Scientist: Which surface does this antibody Fv cover on its target, a SirA family protein from Pseudomonadota?

The target sequence is: MAEYTLDARRLLCPLPVIRVQTRVAELMPGDTLRVHCTDPGALLDIPAWCRVHGHRVLESHQDAGEVSLVILIQTNEATTR

The starting heavy and light chains are: VH: QVQLVESGGGLVQPGGSLRLSCAASGLNVRRSWINWVRQAPGKGLEWVSVIYPNGRINYADSVKGRFTISRHNSKNTLYLEMNSLRPEDTAVYYCARGSLDLQDGMDVWGQGTTVTVSS VL: DIQLTQSPSSLSASVGDRVTITCQASQDIFIELNWYQQKPGKAPKLLIYDADKLATGVPSRFSASGSGTDFTFTISSLQPEDIATYYCQHYDSSGGTGVTFGGGTKVEIK

Modelled complex:
Amino acid sequence: MAEYTLDARRLLCPLPVIRVQTRVAELMPGDTLRVHCTDPGALLDIPAWCRVHGHRVLESHQDAGEVSLVILIQTNEATTR
Amino acid sequence: QVQLVESGGGLVQPGGSLRLSCAASGLNVRRSWINWVRQAPGKGLEWVSVIYPNGRINYADSVKGRFTISRHNSKNTLYLEMNSLRPEDTAVYYCARGSLDLQDGMDVWGQGTTVTVSS
Amino acid sequence: DIQLTQSPSSLSASVGDRVTITCQASQDIFIELNWYQQKPGKAPKLLIYDADKLATGVPSRFSASGSGTDFTFTISSLQPEDIATYYCQHYDSSGGTGVTFGGGTKVEIK
């Protein structure tokens, strides 16, 4: 399974989570997405989005004005007919 | 180094077909966002198509139904199958990778291959 | 469909001049706009992503700003190697068909 990185630094809510939504729709279950942010609201918004859509946050970290999260993609976003 | 090299361009008559190749090195096409972008002589850039890691595909309206993007993961190569070609498809065709960190920016480009559609 | 209108279509300036290029989107696109440089006979090169972020290795004389519909690209002090055509580019983060380039701005040294 592949690991990917998304730069969402200097984006304010809700833009980091919108970027996550778009990229998750392009990836496969089992892939991981590391997201770099500077808006601390991403620590709330991204995990909340992941819970609603069945993805898992494996890591989150805040250091020196940056926030990072690692998301495990667990569902196929095109599961409907 | 990361490199994309296009090939397969040439002269073709209207209504004809052509297949372009984009050979990758230093990157894995299965794990990349790869685009085709074209540029008509003396004109600006026009996006053509993208394939995503999960195999989802988007096309520009101007080429839908005529062009097919695909990839061969073991050859690390993308293809653009062009059918029902028109004179307005005459262009230099580039393949371009979206940035690994900046998925929306195309940070690696090939040198281009020229397609001429003329009677 | 998103339309991008660049202004001007061409310009000439002297070495050391400040150069400003605009890109106007037909609807609100947030910050989903990139800028590219294409030198004559070469493939395009990404300079700016997400409206105002410099790509790695791009000189600091290049900058950009904007959000919504009005975007600006600036070269603070034009150099001879900056002769190129500059393109703005939008992608649609909502998953539409969604990559559009502006018509380009040709920059020359007078």

Colleague: It covers a helix, the strand beside it and nearby loops. All structures and outcomes here are computed, and none is confirmed by experiment. Numbering is sequential along each chain.

Scientist: What happens with lysine in place of heavy Asp101?

Colleague: This CDR-H3 aspartate only grazes target Thr5, Leu6 and Asp7. Predicted binding is weaker, so the starting design remains the template, the best so far, on which each mutant is built. The mutant has no reliable pose, but a positive charge may be unwelcome on this arginine-rich surface.

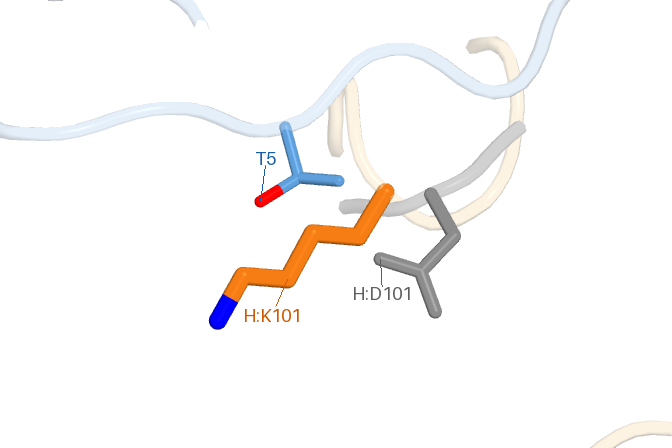
Lysine (orange) in place of heavy Asp101 (gray), with target Thr5 (blue). Here and below, any dashes link polar atoms that lie close in one sampled model; the discussion ignores those that don't recur across predictions.

Scientist: And glycine in place of heavy Asp104?

Colleague: The aspartate forms a salt bridge with target Arg23. The modelled interface deteriorates. The new contacts are uncertain, though glycine cannot pair with a charge and may also loosen the loop.

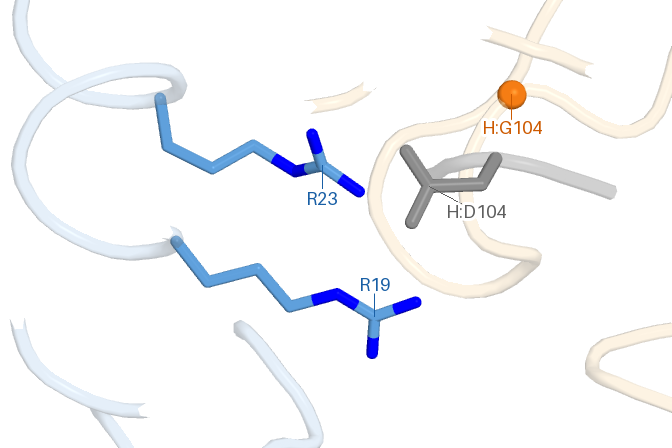
Glycine in place of heavy Asp104, with target Arg19 and Arg23.

Scientist: What about arginine in place of heavy Trp33?

Colleague: This CDR-H1 tryptophan lies against target Tyr4, Glu26 and Leu27, and hydrogen-bonds to the glutamate. The mutant is expected to be a weaker binder. It cannot be placed with confidence; presumably a flexible, charged chain is a poor replacement for a broad ring spanning strand and helix.

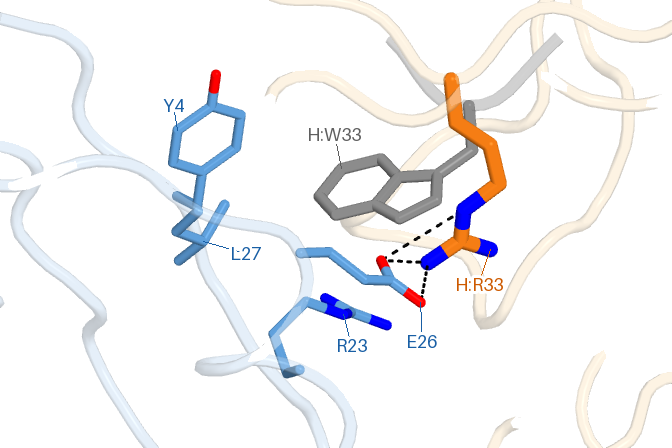
Arginine in place of heavy Trp33, with target Tyr4, Arg23, Glu26 and Leu27.

Scientist: Suppose we have phenylalanine in place of heavy Leu102 and asparagine in place of light Asp50.

Colleague: The leucine has no lasting contact, while the aspartate pairs with target Arg19. Together they give weaker predicted binding, with no dependable pose. Losing the salt bridge is a plausible cause, but the added bulk could also matter.

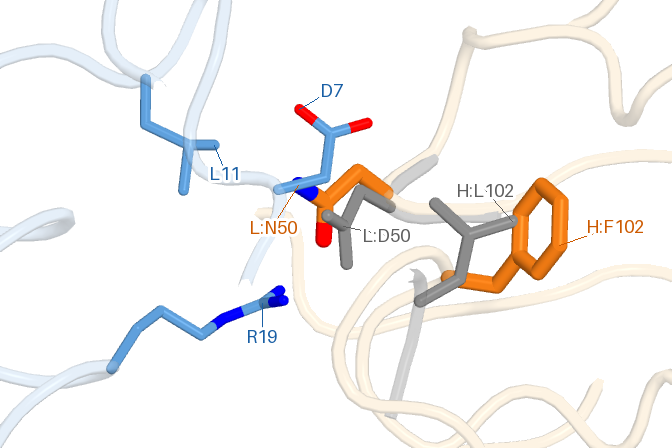
Asparagine in place of light Asp50 and phenylalanine in place of heavy Leu102, laid onto the template's pose, with target Asp7, Leu11 and Arg19.

Scientist: How does serine in place of heavy Arg30 fare?

Colleague: That arginine just brushes target Met28. The modelled interface improves, and this mutant becomes the template. Serine makes no persistent contact, but heavy Arg31 gains a backbone hydrogen bond to target Tyr4, and light Ser93 meets target Arg19. Shedding a little-used positive side chain may let the antibody settle better.

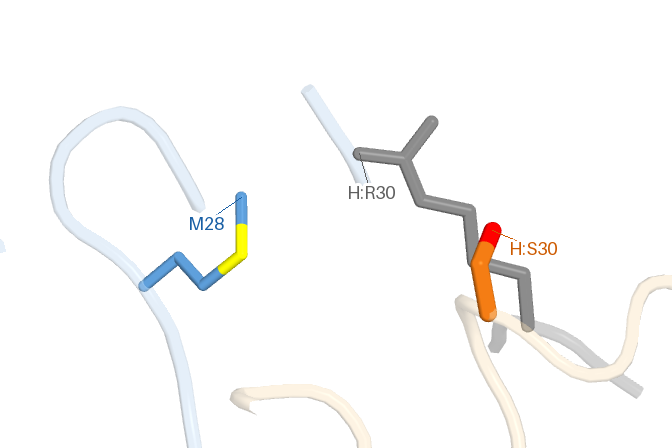
Serine in place of heavy Arg30, with target Met28.

Scientist: And isoleucine in place of heavy Val29, with aspartate in place of heavy Gln103?

Colleague: The valine does not engage the target. The glutamine hydrogen-bonds to the backbone of target Asp7 and to target Arg19, which it also rests against. Predicted binding is weaker. No clear pose emerges; aspartate may be too short and lacks glutamine's hydrogen-bond donor, although the isoleucine could contribute.

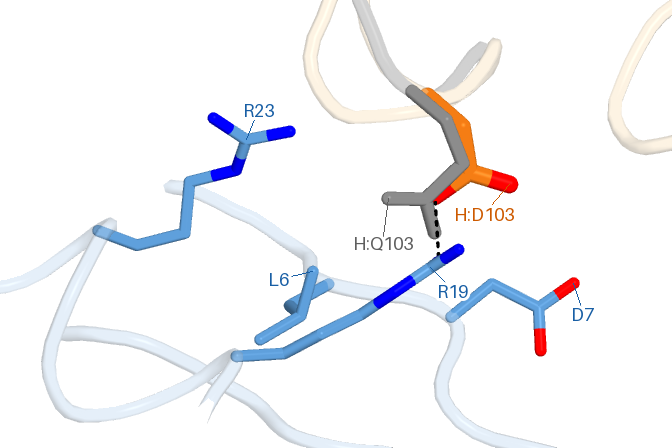
Aspartate in place of heavy Gln103, with target Leu6, Asp7, Arg19 and Arg23.

Scientist: What does isoleucine in place of heavy Arg31 do?

Colleague: The arginine lies along target Met1 and Ala2, with its backbone bonded to target Tyr4. The modelled interface deteriorates sharply, leaving no trustworthy pose. A shorter, nonpolar side chain may fit poorly at the start of the target's strand.

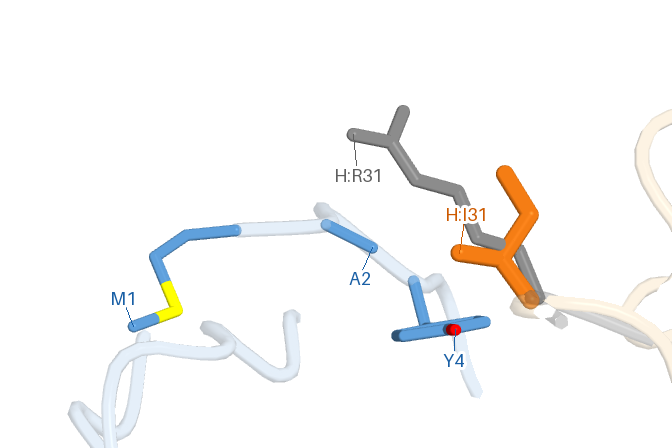
Isoleucine in place of heavy Arg31, laid onto the template's pose, with target Met1, Ala2 and Tyr4.

Scientist: In the heavy chain, what about valine in place of Leu100, leucine in place of Asp101 and asparagine in place of Asp104?

Colleague: Heavy Leu100 nestles against target Thr5, Leu6 and Arg23. Heavy Asp101 skims that threonine, and heavy Asp104 pairs with that arginine. This mutant is expected to be a much weaker binder. Its placement is unresolved; reduced packing and the loss of two negative charges could each play a part.

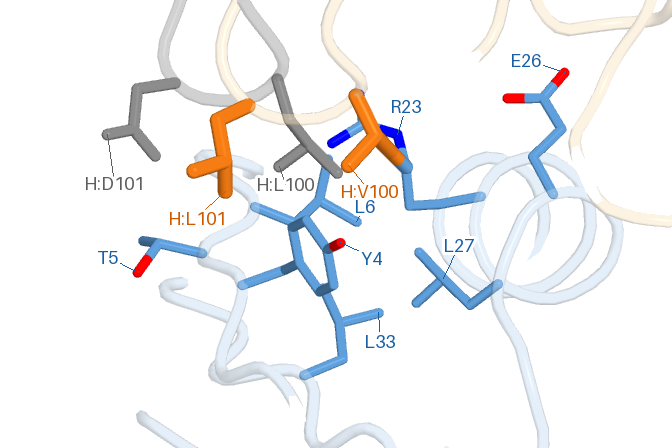
Valine in place of heavy Leu100 and leucine in place of heavy Asp101, with target residues including Thr5, Leu6 and Arg23.

Scientist: Now take aspartate in place of heavy Asn58 and isoleucine in place of light Ser93.

Colleague: The asparagine has no regular partner; the serine touches target Arg19 and bonds through its backbone to target Thr22. Predicted binding is stronger, and both substitutions enter the template. Isoleucine rests on Thr22, aspartate lightly contacts target Arg81, and heavy Asn54 reaches target Met28, though contacts with target Thr5 and Leu11 are lost. Either extra nonpolar surface or charge attraction might be responsible.

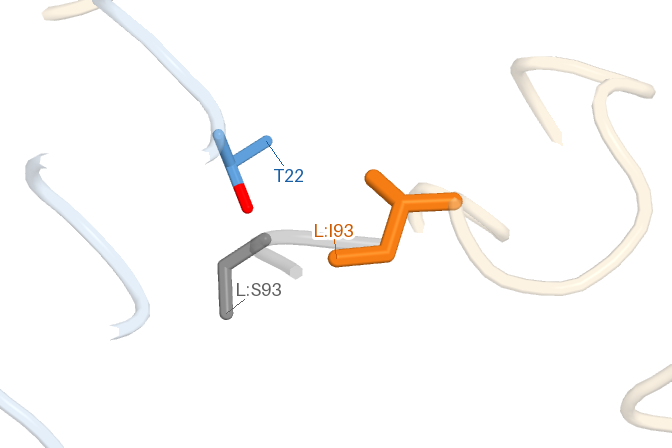
Isoleucine in place of light Ser93, with target Thr22 and the old binder laid onto the new pose.

Scientist: What follows from aspartate in place of heavy Ser32 and histidine in place of light Phe30?

Colleague: The serine makes no stable contact, and the phenylalanine covers target Leu11 and Leu15. The modelled interface improves, so the template takes both. Histidine keeps only Leu15, the aspartate finds no partner, and heavy Gln103 loses its bond to target Arg19. These contacts do not explain the gain.

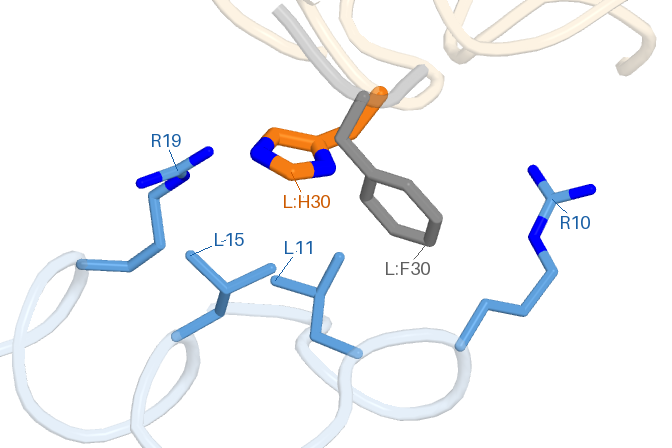
Histidine in place of light Phe30, with target Arg10, Leu11, Leu15 and Arg19.

Scientist: And leucine in place of heavy Arg31?

Colleague: Here the arginine touches target Ala2 and keeps its backbone bond to target Tyr4. Predicted binding is far weaker, with no credible pose. As with isoleucine, hydrophobicity seems unable to replace arginine's reach or charge.

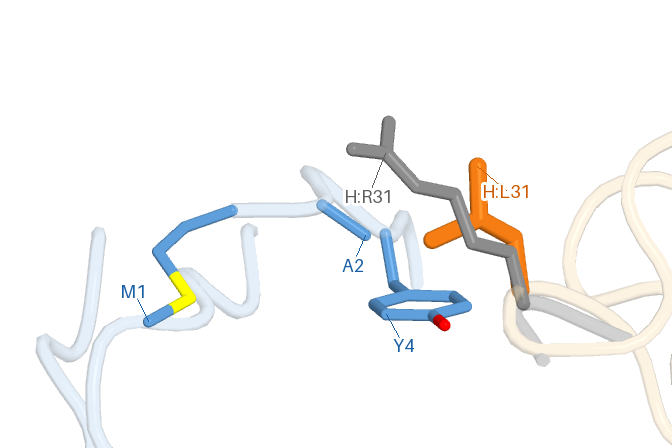
Leucine in place of heavy Arg31, laid onto the template's pose, with target Met1, Ala2 and Tyr4.

Scientist: How about alanine in place of heavy Leu100?

Colleague: In this template the leucine contacts target Thr5, Leu6 and Arg23. The mutant is expected to be a weaker binder. Alanine retains only Arg23, and although heavy Gln103 regains its bond to target Arg19, the small side chain probably leaves a gap against the strand.

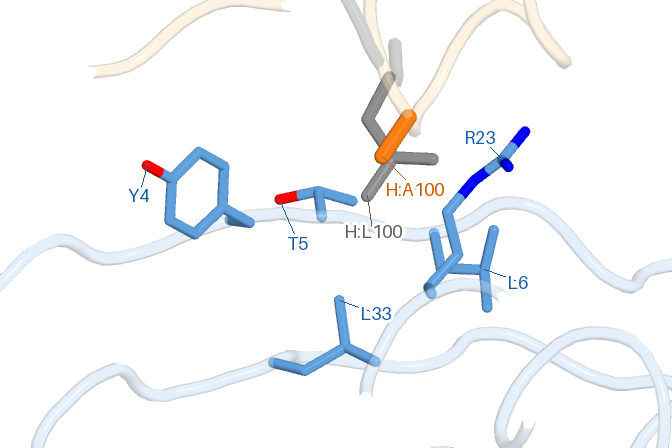
Alanine in place of heavy Leu100, with target residues including Thr5, Leu6 and Arg23.

Scientist: What of serine in place of heavy Arg31 together with methionine in place of heavy Trp33?

Colleague: The arginine engages target Ala2 and Tyr4, and the tryptophan target Tyr4, Glu26 and Leu27. The modelled interface deteriorates greatly. The pose is undetermined, but both substitutions plausibly disturb the hold of CDR-H1 around that tyrosine.

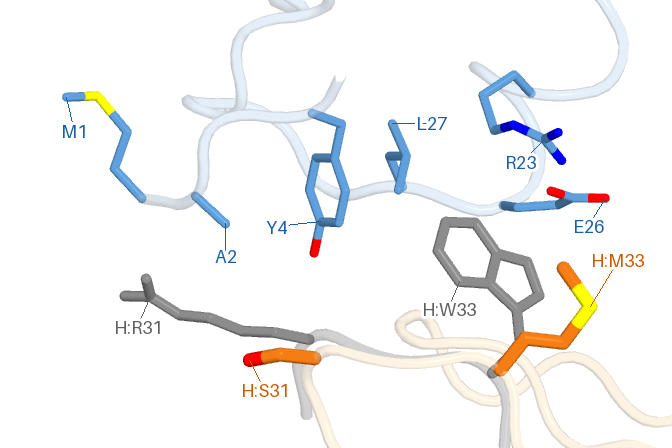
Serine in place of heavy Arg31 and methionine in place of heavy Trp33, with target residues including Ala2, Tyr4, Glu26 and Leu27.

Scientist: In the light chain, consider aspartate in place of Glu32, isoleucine in place of Lys53 and valine in place of Gly98.

Colleague: The glutamate lies against target Arg19 in a salt bridge. The lysine pairs with target Asp7 but sits near the like charge of target Arg10, and the glycine has no settled contact. This is expected to be a stronger binder and becomes the template. Aspartate keeps the Arg19 bridge, isoleucine just grazes Arg10, valine stays unengaged, and heavy Leu100 loses target Leu6. Relief of repulsion may help, but no mutant isolates it.

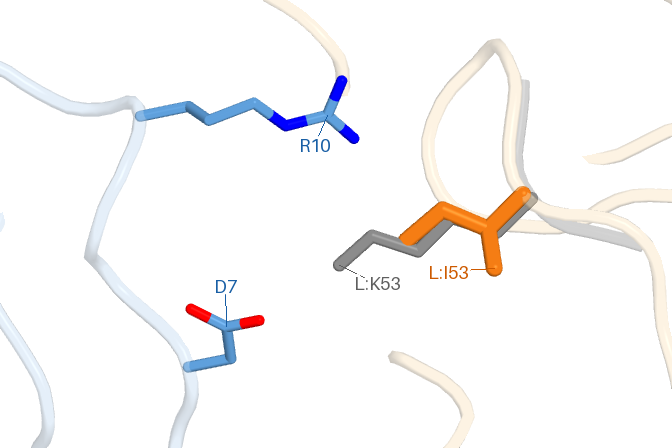
Isoleucine in place of light Lys53, with target Asp7 and Arg10.

Scientist: What if we put methionine in place of heavy Trp33 and tryptophan in place of heavy Leu100?

Colleague: The existing tryptophan spans target Tyr4, Glu26 and Leu27, while the leucine now meets target Tyr4, Thr5 and Arg23. Predicted binding is much weaker. Methionine scarcely reaches Arg23, and the new tryptophan contacts Tyr4, Arg23 and Leu27. Neither bonds to Glu26, and heavy Arg56 loses its bond to target Ala25. Apparently the relocated ring cannot do the original's job.

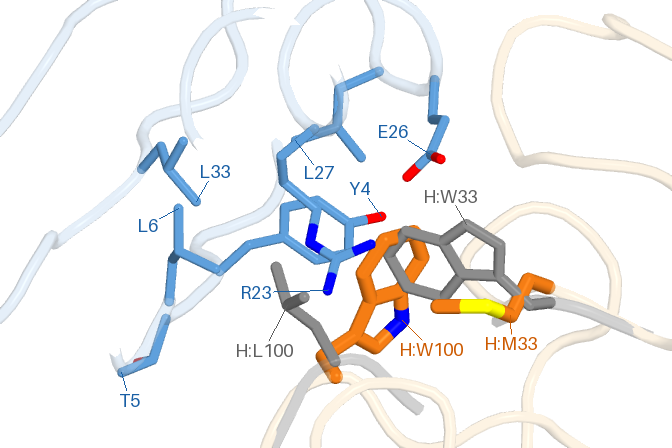
Methionine in place of heavy Trp33 and tryptophan in place of heavy Leu100, with target residues including Tyr4, Arg23, Glu26 and Leu27.

Scientist: And asparagine in place of heavy Ser99, leucine in place of light Ser94 and serine in place of light Gly95?

Colleague: Heavy Ser99 has no consistent contact. Light Ser94 bonds through its backbone to target Arg81, which the glycine brushes. The modelled interface deteriorates. Leucine only skims target Ile18 and Thr22, and the other two find no partner. Heavy Gln103 loses its bond to target Asp7, whose charge now lies near light Asp50. The lost bonds and that repulsion may all contribute.

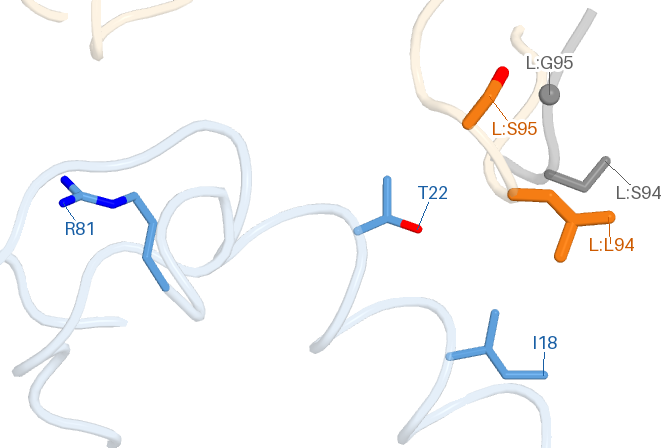
Leucine in place of light Ser94 and serine in place of light Gly95, with target Ile18, Thr22 and Arg81.

Scientist: What about lysine in place of heavy Arg56?

Colleague: This CDR-H2 arginine hydrogen-bonds to the backbone of target Ala25 and leans on target Thr79. Predicted binding is about the same, and the template stays. Lysine hardly reaches Ala25, which suggests those contacts add little.

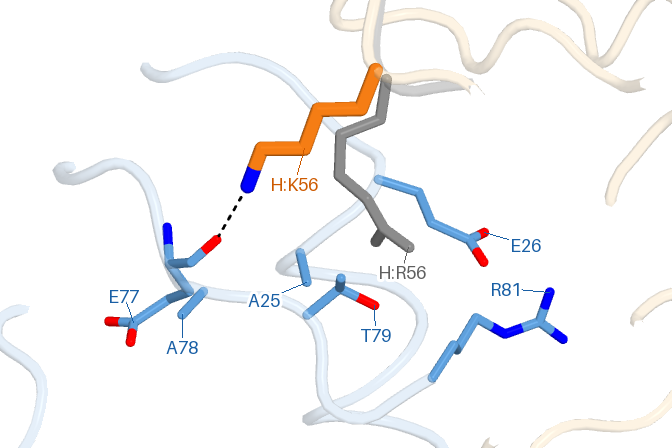
Lysine in place of heavy Arg56, with target residues including Ala25, Glu26 and Thr79.

Scientist: And lysine in place of heavy Arg56 combined with asparagine in place of heavy Asp104?

Colleague: The arginine has those same contacts, and the aspartate has its salt bridge to target Arg23. The modelled interface is essentially as good as before, so neither is carried forward. Lysine again grazes target Ala25, while asparagine hydrogen-bonds to Arg23 and a few contacts shift elsewhere. A neutral polar partner may suffice here, which glycine could not provide.

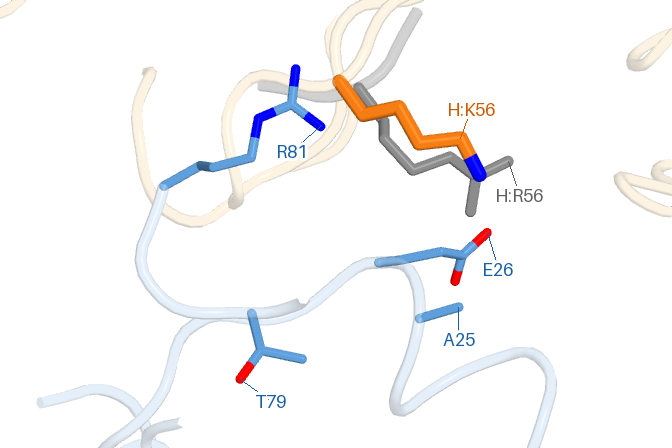
Lysine in place of heavy Arg56, with target Ala25, Glu26, Thr79 and Arg81.

Scientist: Which design is best overall?

Colleague: The current template, which is expected to be a far stronger binder than the start. Its heavy chain carries the new Ser30, Asp32 and Asp58, and its light chain His30, Asp32, Ile53, Ile93 and Val98.

Its sequences are: VH: QVQLVESGGGLVQPGGSLRLSCAASGLNVSRDWINWVRQAPGKGLEWVSVIYPNGRIDYADSVKGRFTISRHNSKNTLYLEMNSLRPEDTAVYYCARGSLDLQDGMDVWGQGTTVTVSS VL: DIQLTQSPSSLSASVGDRVTITCQASQDIHIDLNWYQQKPGKAPKLLIYDADILATGVPSRFSASGSGTDFTFTISSLQPEDIATYYCQHYDISGGTVVTFGGGTKVEIK

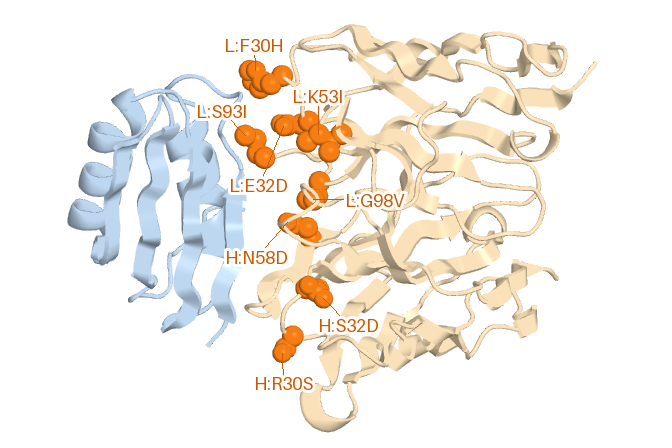
The final complex, with the target pale blue, the binder pale orange and side chains that differ from the start as orange spheres.

Scientist: So what does this target want from a binder?

Colleague: The predictions favor keeping heavy Arg31 beside target Ala2 and Tyr4, the hydrogen-bonding ring of heavy Trp33 across target Tyr4, Glu26 and Leu27, and a leucine-sized side chain at heavy position 100 between strand and helix. Heavy Asn54 and Gln103 supply amides that bond to the target's backbone.

They also favor acidic or polar partners for the target's arginines: light Asp32 for Arg19, light Asp50 and Asp52 for Arg10, and aspartate or possibly asparagine at heavy position 104 for Arg23. Heavy position 56 tolerates lysine. They argue against branched hydrophobic residues at heavy position 31, replacing heavy Trp33, trimming heavy Leu100 or Asp104, and lysine at heavy position 101 or, less certainly, near target Arg10.